# Substitutions in an antibody Fv against a DUF1818 protein

The target is a DUF1818 domain-containing protein from Synechococcales.

Target sequence: MQAEGAGWRLAVDPSRDGYQALIGGEGWAIELSLEELASLSALCVRLQEQHLAIADQLMAEEVIEIALERGPWWLELSGDRERWGLRFVLSSPNGRGAEGMWQPPASGELCLALAKAGSF

Starting Fv, numbered sequentially along each chain: VH: QVQLVQSGAEVKKPGASVKVSCKAFGYTFTVFLMHWVRQAPGQGLEWVGWIEPKSGEANYAQKFQGRVTMTRDTSISTAYMELSRLRSDDTAVYYCARGLFNDSHLAIWGQGTMVTVSS VL: DIQMTQSPSSVSASVGDRVTIACRASESVRFSLNWYQQRPGKAPQLLIYAIKFLKSGVPSRFSGSGSGTDFTLTINSLQPEDFATYYCQQDRSYPLTFGGGTKLEIK

A model of the two together, with the target as the first chain:
């Protein structure tokens, strides 16, 4: 399974040994296990839920930052009531790490693609 | 521009109460938790608690439970901290600081209010 | 409660030096570690959140690192305006707790 747009990409191949998934942005990509991908997807859902819960209470100019952790991930949503980006740190127990970001609209499009990737 | 402006310095005797105010500017007051942090002279920072301005719900450090009351008036975007039965070791600068519902990195601080408790 | 221990309590250094400040948590705070700068007579200011992310407007000579329980603030090429006290703080659980502070004195 593969999906991409401007500033983002997602690939999932359950048949691979080691790392079955790949996420990326402009000029970068990282490999993930299915467990790491599922944790990231869950965080994207929760961050969007928290943003939605308060978005209509913000002034047009207000910027908010919301951060959550799940498993090896730290993920931050940052933006105004309409447009927002994502920034992450991955810190796996085996010492493997990465960090990166998606600006809008790539951030939202990636979250949608993660949700559509379904069961892993 | 986002800022927090606090009431002026207070001198109190032991056993009295003090009420410090913190007025918010430049953001929607009801969306963000308001924290209170104190600093005794020459000492470090100590968290007192937070208030959720929308609901008025507050959460206090156990050390202050029973002596501190946090309130707000949303019509003037102002938070209050009242500390009762003052002792000399309550002498400190009291800060308000803005955080978020789900995280507490304190990005915006008031200028501080010196409270001196002396006999 | 999560106790935060800073070392050293004070340090003297010259302009241009590299300074490191250590912070240790009594239990894992994972990513929930922040750094503040407090200049004399002023309120604290957030420098770094979530271990290593600079608050907007903070100079790049500041950096944070660490994981779990052991964290470091580094100031590269120390400047005169960096004379201040530095605090770590965890926001993993309530009560929020701060380190005891590190006073940085410029020679």
């Amino acid at each position: 399974m593969q999906a991409e747009g401007a500033g983002w990409r997602l690939a999932v191949d359950p048949s691979r040994d080691g790392y079955q998934a790949l996420i990326g942005g402009e000029g970068w990509a990282i490999e993930l296990s299915l467990e790491e991908l599922a944790s990231l997807s869950a965080l994207c859902v929760r961050l969007q839920e928290q943003h939605l819960a308060i978005a209509d209470q913000l002034m047009a100019e207000e910027v908010i930052e919301i951060a959550l952790e799940r498993g090896p991930w730290w993920l931050e949503l940052s933006g105004d009531r309409e447009r927002w980006g994502l920034r992450f740190v991955l810190s796996s127990p085996n010492g493997r790490g990465a960090e990166g970001m998606w600006q809008p609209p790539a951030s939202g499009e990636l979250c949608l693609a993660l949700a559509k990737a379904g069961s892993f | 521009q986002v800022q927090l402006v606090q009431s002026g310095a207070e001198v109190k005797k032991p056993g009295a109460s003090v009420k410090v105010s913190c007025k918010a500017f430049g953001y929607t007051f009801t969306v963000f938790l308001m924290h209170w942090v104190r600093q005794a002279p020459g000492q470090g920072l100590e968290w007192v608690g937070w208030i959720e301005p929308k609901s008025g719900e507050a959460n206090y450090a156990q050390k202050f439970q029973g002596r501190v009351t946090m309130t707000r008036d949303t019509s003037i975007s102002t938070a209050y901290m009242e500390l009762s039965r003052l002792r000399s070791d309550d002498t400190a600068v009291y800060y308000c600081a803005r955080g978020l519902f789900n995280d507490s990195h304190l990005a915006i601080w008031g200028q501080g209010t010196m409270v001196t408790v002396s006999s | 409660d999560i106790q935060m221990t800073q070392s050293p309590s004070s340090v003297s250094a010259s302009v241009g030096d590299r300074v490191t400040i250590a912070c240790r948590a009594s239990e894992s705070v994972r990513f929930s570690l922040n750094w503040y700068q407090q200049r004399p007579g002023k309120a604290p200011q957030l420098l770094i959140y979530a271990i290593k992310f600079l608050k907007s407007g903070v100079p790049s000579r500041f950096s944070g690192s660490g994981s779990g329980t052991d964290f470091t603030l580094t100031i590269n090429s120390l400047q005169p305006e960096d004379f201040a006290t530095y605090y770590c703080q965890q926001d993993r659980s309530y009560p929020l707790t701060f380190g005891g502070g590190t006073k940085l004195e410029i020679k």

All structures and effects described here are computed predictions, untested by experiment.

## Trial 1

Heavy Y27K/T28Y replaces Y27, which grazes target M59 and E62, and T28, which hydrogen-bonds to target E62 through backbone and side chain. Is predicted binding stronger or weaker than at the start?

Much weaker. No reliable pose emerges. Losing threonine's short hydroxyl side chain may explain this, though either substitution could be responsible.

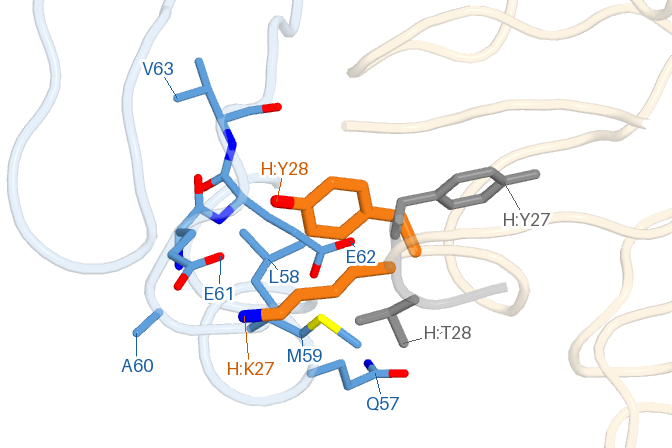
Heavy Y27K/T28Y laid onto the earlier pose, with old side chains gray, new ones orange and target residues Q57 to V63 blue. In every panel, a dashed line is a polar contact in that particular model; the text follows the consensus of the predictions, so the two can differ.

## Trial 2

Heavy F32 rests against target I64, while heavy N102 hydrogen-bonds to target Q50 and the A67 backbone. Does heavy F32Y/N102L enhance predicted binding?

No, it reduces it, and the pose is uncertain. Leucine's side chain cannot make asparagine's hydrogen bonds, which is a plausible cause.

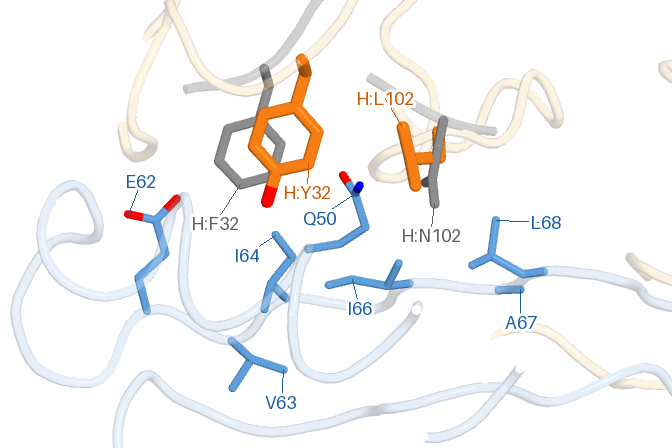
Heavy F32Y/N102L near target Q50, I64 and A67.

## Trial 3

Light R30 forms a salt bridge with target E69 and hydrogen-bonds to the G71 backbone. Light Y49 lies against target W74 and E76 and hydrogen-bonds to E76 and R87. Which is predicted to bind more tightly, light R30K/Y49N or the running best?

The running best, by far. The variant cannot be placed with confidence. Lysine keeps the charge but offers fewer hydrogen bonds, and asparagine lacks tyrosine's ring and reach, so both may contribute.

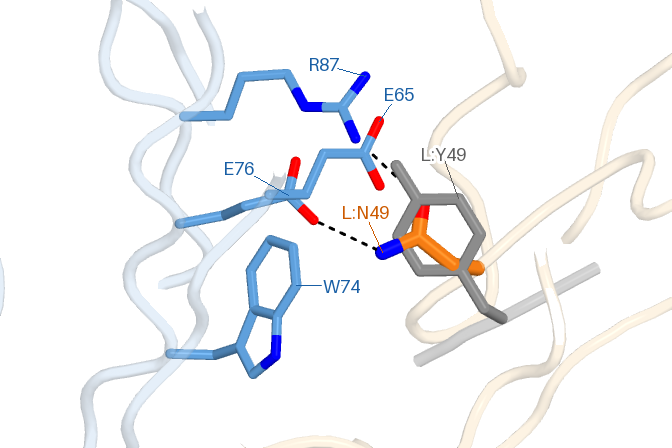
Light Y49N near target W74, E76 and R87.

## Trial 4

Light K52 forms a salt bridge with target E99. Does light K52N damage predicted binding?

It does, severely, leaving no dependable pose. This lone substitution isolates the lysine, probably valuable because its long, positive side chain can pair with the glutamate.

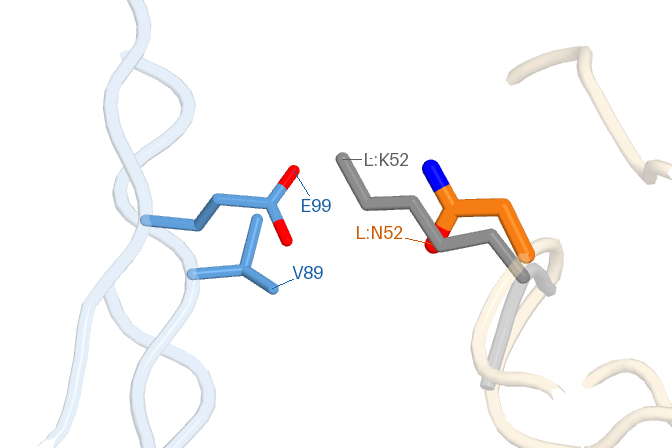
Light K52N laid onto the earlier pose beside target V89 and E99.

## Trial 5

Heavy F29S/F101N replaces two phenylalanines that have no consistent contact with the target. Is the variant's predicted binding stronger or weaker?

Weaker, with an unresolved pose. The contacts do not explain this, although the rings might help shape their loops.

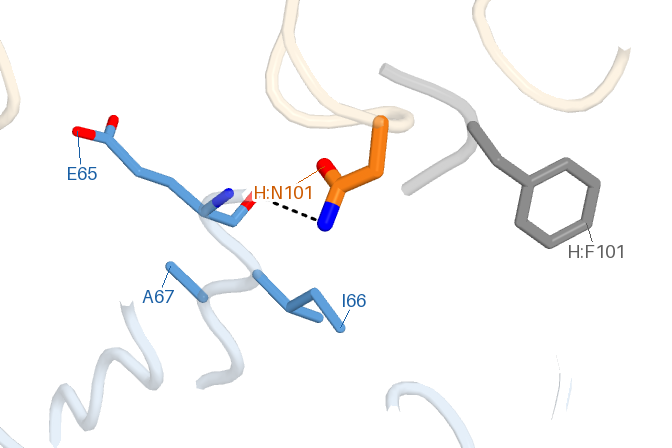
Heavy F101N near target E65, I66 and A67.

## Trial 6

Heavy K54 only brushes target Q57, and heavy L100 leans on target E65. Is heavy K54Y/L100I expected to enhance binding?

No, predicted binding falls sharply, and no clear pose forms. Isoleucine's branch near the backbone might disturb heavy CDR3, or losing lysine's charge might matter against this acidic surface.

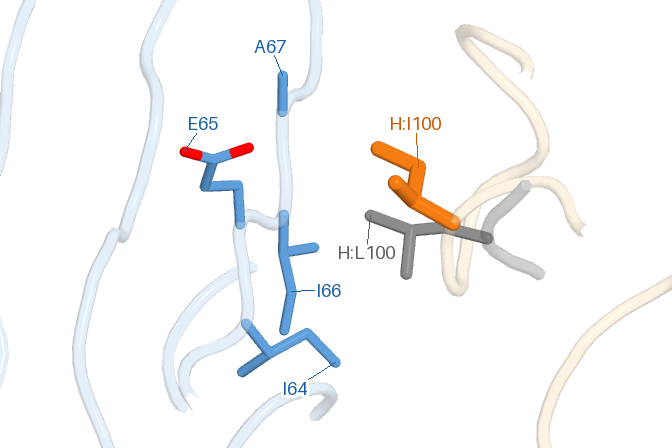
Heavy L100I near target I64, E65, I66 and A67.

## Trial 7

Heavy N102L/L106F replaces N102, hydrogen-bonded to target Q50 and the A67 backbone, and L106, which makes no lasting target contact. Which binds more tightly in the prediction, the variant or the running best?

The running best, by a wide margin. The variant's placement is uncertain. Both variants containing heavy N102L fare poorly, suggesting that its hydrogen bonds matter, though neither isolates it.

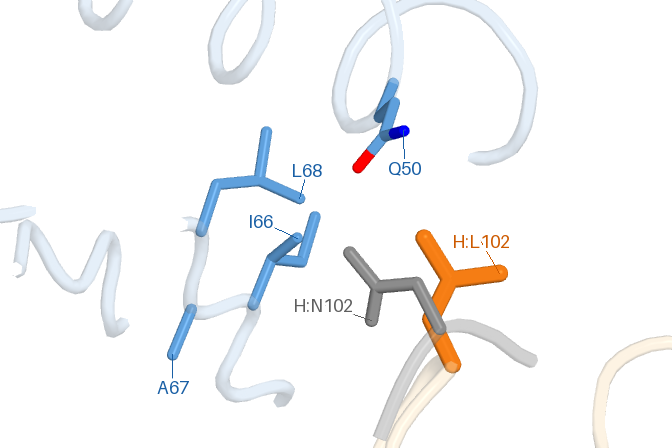
Heavy N102L near target Q50, I66, A67 and L68.

## Trial 8

Heavy H105, in CDR3, makes only glancing contact with target E65. Does heavy H105R damage predicted binding?

It does not; predicted binding improves, and this variant becomes the running best. Heavy R105 forms a salt bridge with target E76, while light Y49 loses its hydrogen bond to that residue. Arginine is longer and more reliably charged than histidine, and the new pairing apparently outweighs the loss.

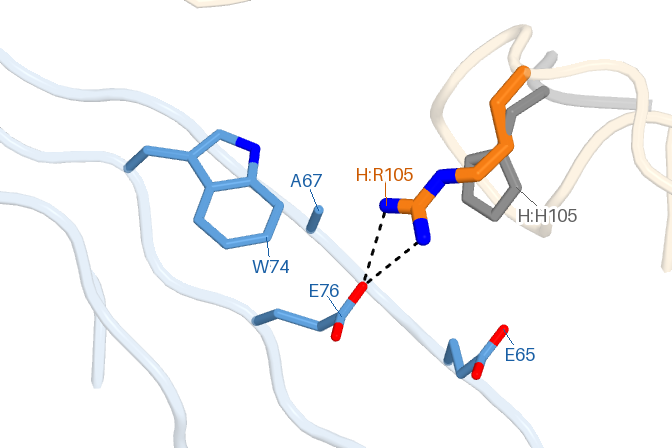
Heavy H105R near target E65, W74 and E76.

## Trial 9

Heavy Y27 skims target M59 and E62, while light Y49 sits against target W74 and hydrogen-bonds to R87. With heavy Y27W/light Y49M, is predicted binding stronger or weaker?

Much weaker, with no trustworthy pose. Methionine supplies neither ring nor hydroxyl, a likely cost, though the bulky tryptophan could also distort heavy CDR1.

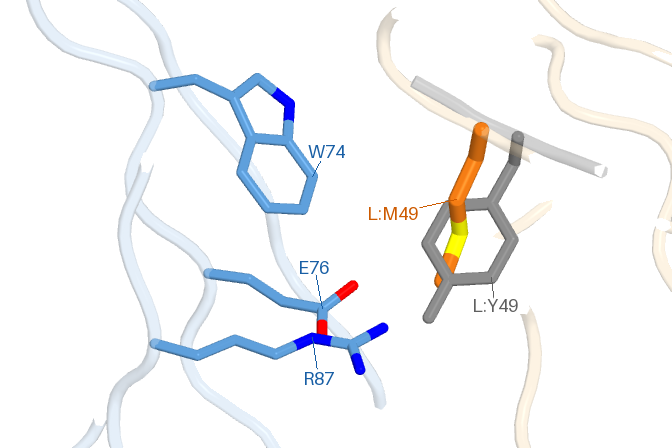
Light Y49M near target W74, E76 and R87.

## Trial 10

Light R30 pairs with target E69 and hydrogen-bonds to the G71 backbone; light Y49 engages target W74 and R87. Does light R30S/Y49A enhance predicted binding?

No, it reduces it. Light S30 makes only a hydrogen bond to target E69, and light A49 has no persistent contact. Heavy F101 gains packing against target I64, but heavy N102 loses its bond to the target A67 backbone. The small replacements probably surrender too much charge pairing and contact surface.

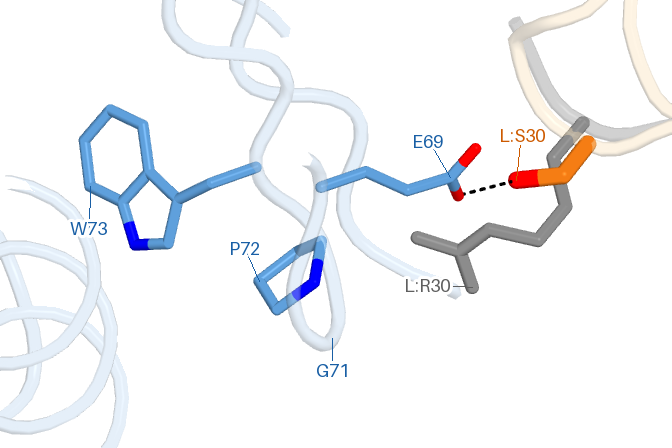
Light R30S near target E69, G71, P72 and W73.

## Trial 11

In the running best, heavy V31 lightly touches target I54, Q57, L58 and I64. Which is predicted to bind more tightly, heavy V31M or the running best?

The running best. Yet heavy M31 settles against target I54 and Q57, heavy N102 gains contact with target I66, and light Y49 regains its hydrogen bond to target E76. These gains do not explain the decline; ordering a flexible methionine may cost more than they return.

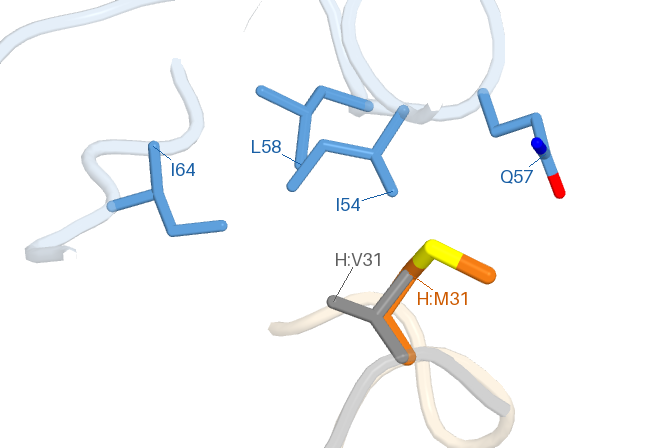
Heavy V31M near target I54, Q57, L58 and I64.

## Trial 12

Light S32 hydrogen-bonds to target E69, and light Y49 contacts target W74 and R87. Is light S32I/Y49V expected to damage binding?

Yes, predicted binding suffers. Light I32 presses against target E69 without a hydrogen bond, and light V49 scarcely reaches target W74. Nonpolar replacements for both hydroxyl-bearing residues probably suit this charged patch poorly.

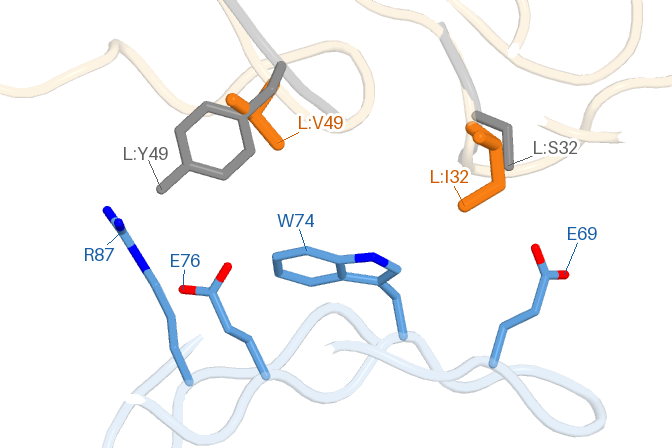
Light S32I/Y49V near target E69, W74, E76 and R87.

## Trial 13

In the running best, heavy L100 just grazes target E65, and heavy F101 lies against target Q50, I54 and I66. Does heavy L100K/F101I make predicted binding stronger or weaker?

Stronger, and both substitutions join the running best. Heavy K100 forms a salt bridge with target E65, and heavy I101 keeps the target I66 contact. Heavy N102 gains packing against target L68, as does light K52 against target E99. The added charge, a better fit of isoleucine along the strand, or both could account for the gain.

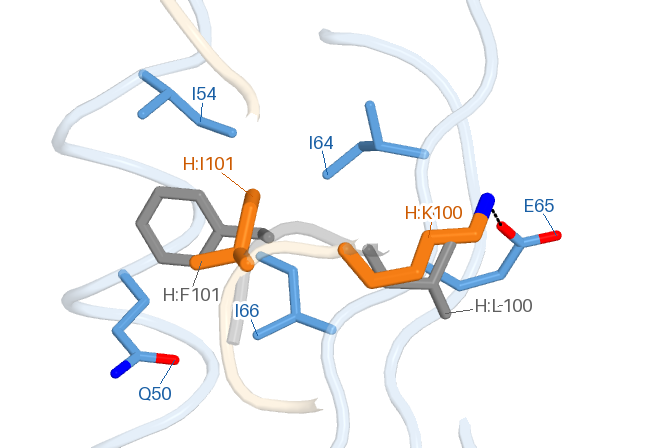
Heavy L100K/F101I near target Q50, I54, E65 and I66.

## Trial 14

Heavy F32 rests on target I64, and heavy K100 pairs with target E65. Does heavy F32L/K100N enhance predicted binding?

Yes, greatly, and this becomes the running best. Heavy L32 still contacts target I64, heavy N100 hydrogen-bonds to the target E65 backbone, and heavy I101 now reaches target I64 too. Light K52 loses its packing against target E99. Smaller side chains may seat the loops better on the strand, outweighing the lost salt bridge at heavy 100, but the two substitutions cannot be credited separately.

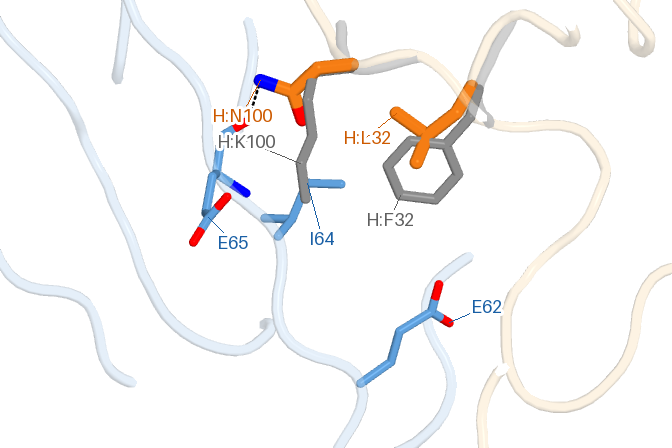
Heavy F32L/K100N near target E62, I64 and E65.

## Trial 15

Heavy G26 brushes target M59, while light F31 nestles among target E69, W74 and V89. Which is modelled to bind more tightly, heavy G26S/light F31Y or the running best?

Neither; they look about equivalent, so the running best stays. Heavy S26 remains marginal, and light Y31 keeps the ring contacts while hydrogen-bonding to target S91. That bond may merely repay the cost of taking the hydroxyl out of water.

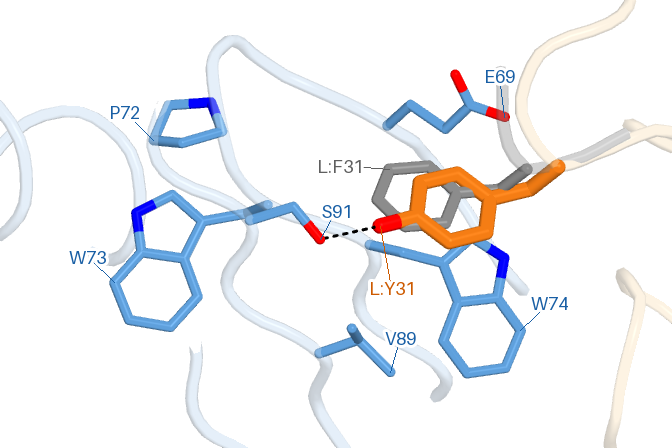
Light F31Y near target E69, W74, V89 and S91.

## Trial 16

Heavy L32 sits against target I64, and heavy S55 has no regular target contact. Does heavy L32Y/S55N damage predicted binding?

It does not; predicted binding holds about steady, and the running best is kept. Heavy Y32 only skims target E62, V63 and I64, heavy N55 remains unengaged, and heavy V31 loses its packing against target I54. The looser contacts carry no evident penalty, suggesting that heavy 32 tolerates some variation here.

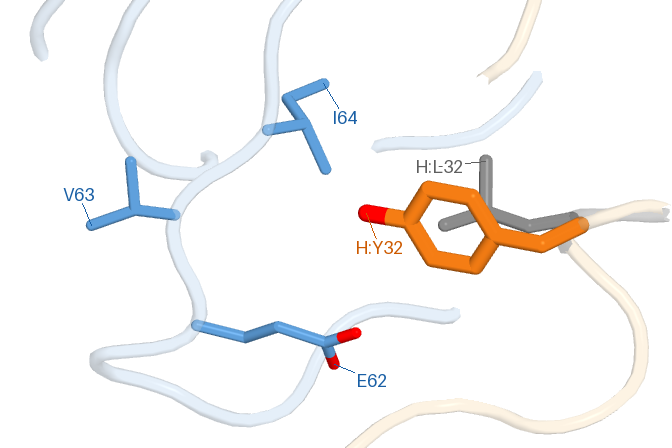
Heavy L32Y near target E62, V63 and I64.

## What the predictions favor

The best design overall carries heavy F32L/L100N/F101I/H105R and is predicted to bind far better than the start, with a confidently modelled interface.

Its sequence: VH: QVQLVQSGAEVKKPGASVKVSCKAFGYTFTVLLMHWVRQAPGQGLEWVGWIEPKSGEANYAQKFQGRVTMTRDTSISTAYMELSRLRSDDTAVYYCARGNINDSRLAIWGQGTMVTVSS VL: DIQMTQSPSSVSASVGDRVTIACRASESVRFSLNWYQQRPGKAPQLLIYAIKFLKSGVPSRFSGSGSGTDFTLTINSLQPEDFATYYCQQDRSYPLTFGGGTKLEIK

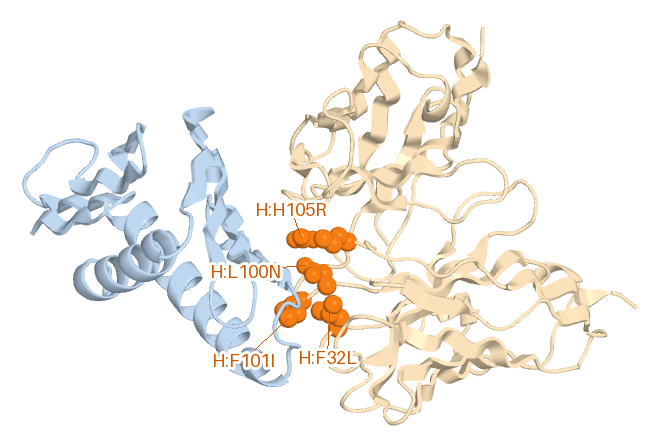
The whole final complex, with the target pale blue, the binder pale orange and side chains that differ from the start as orange spheres.

The predictions favor long, positive side chains facing the target's glutamates: light K52 at target E99, heavy R105 at target E65 and E76, and light R30 and R92 at target E69. Single substitutions support light K52 and heavy R105 directly.

Around target W74 and V89, they favor aromatic rings at light 31, 49 and 53, beside the small light A50. Phenylalanine and tyrosine both appear to serve at light 31. Light Y49, a framework residue, also hydrogen-bonds to target E76 and R87, and every variant replacing it fares worse, though always with a second substitution.

Along target E62 to L68, the favored heavy chain combines aliphatic and short polar side chains. Heavy L32 and I101 cover the target's I64 and I66 patch, with heavy V31 against nearby target I54. Heavy T28 hydrogen-bonds to target E62, heavy N100 to the target E65 backbone, and heavy N102 to target Q50 and the A67 backbone.

The predictions argue against removing the charge at light 52, lengthening heavy V31 to methionine and, on evidence from paired substitutions, replacing light Y49 or R30, or heavy Y27, T28 or N102. Extra contacts alone do not ensure better predicted binding.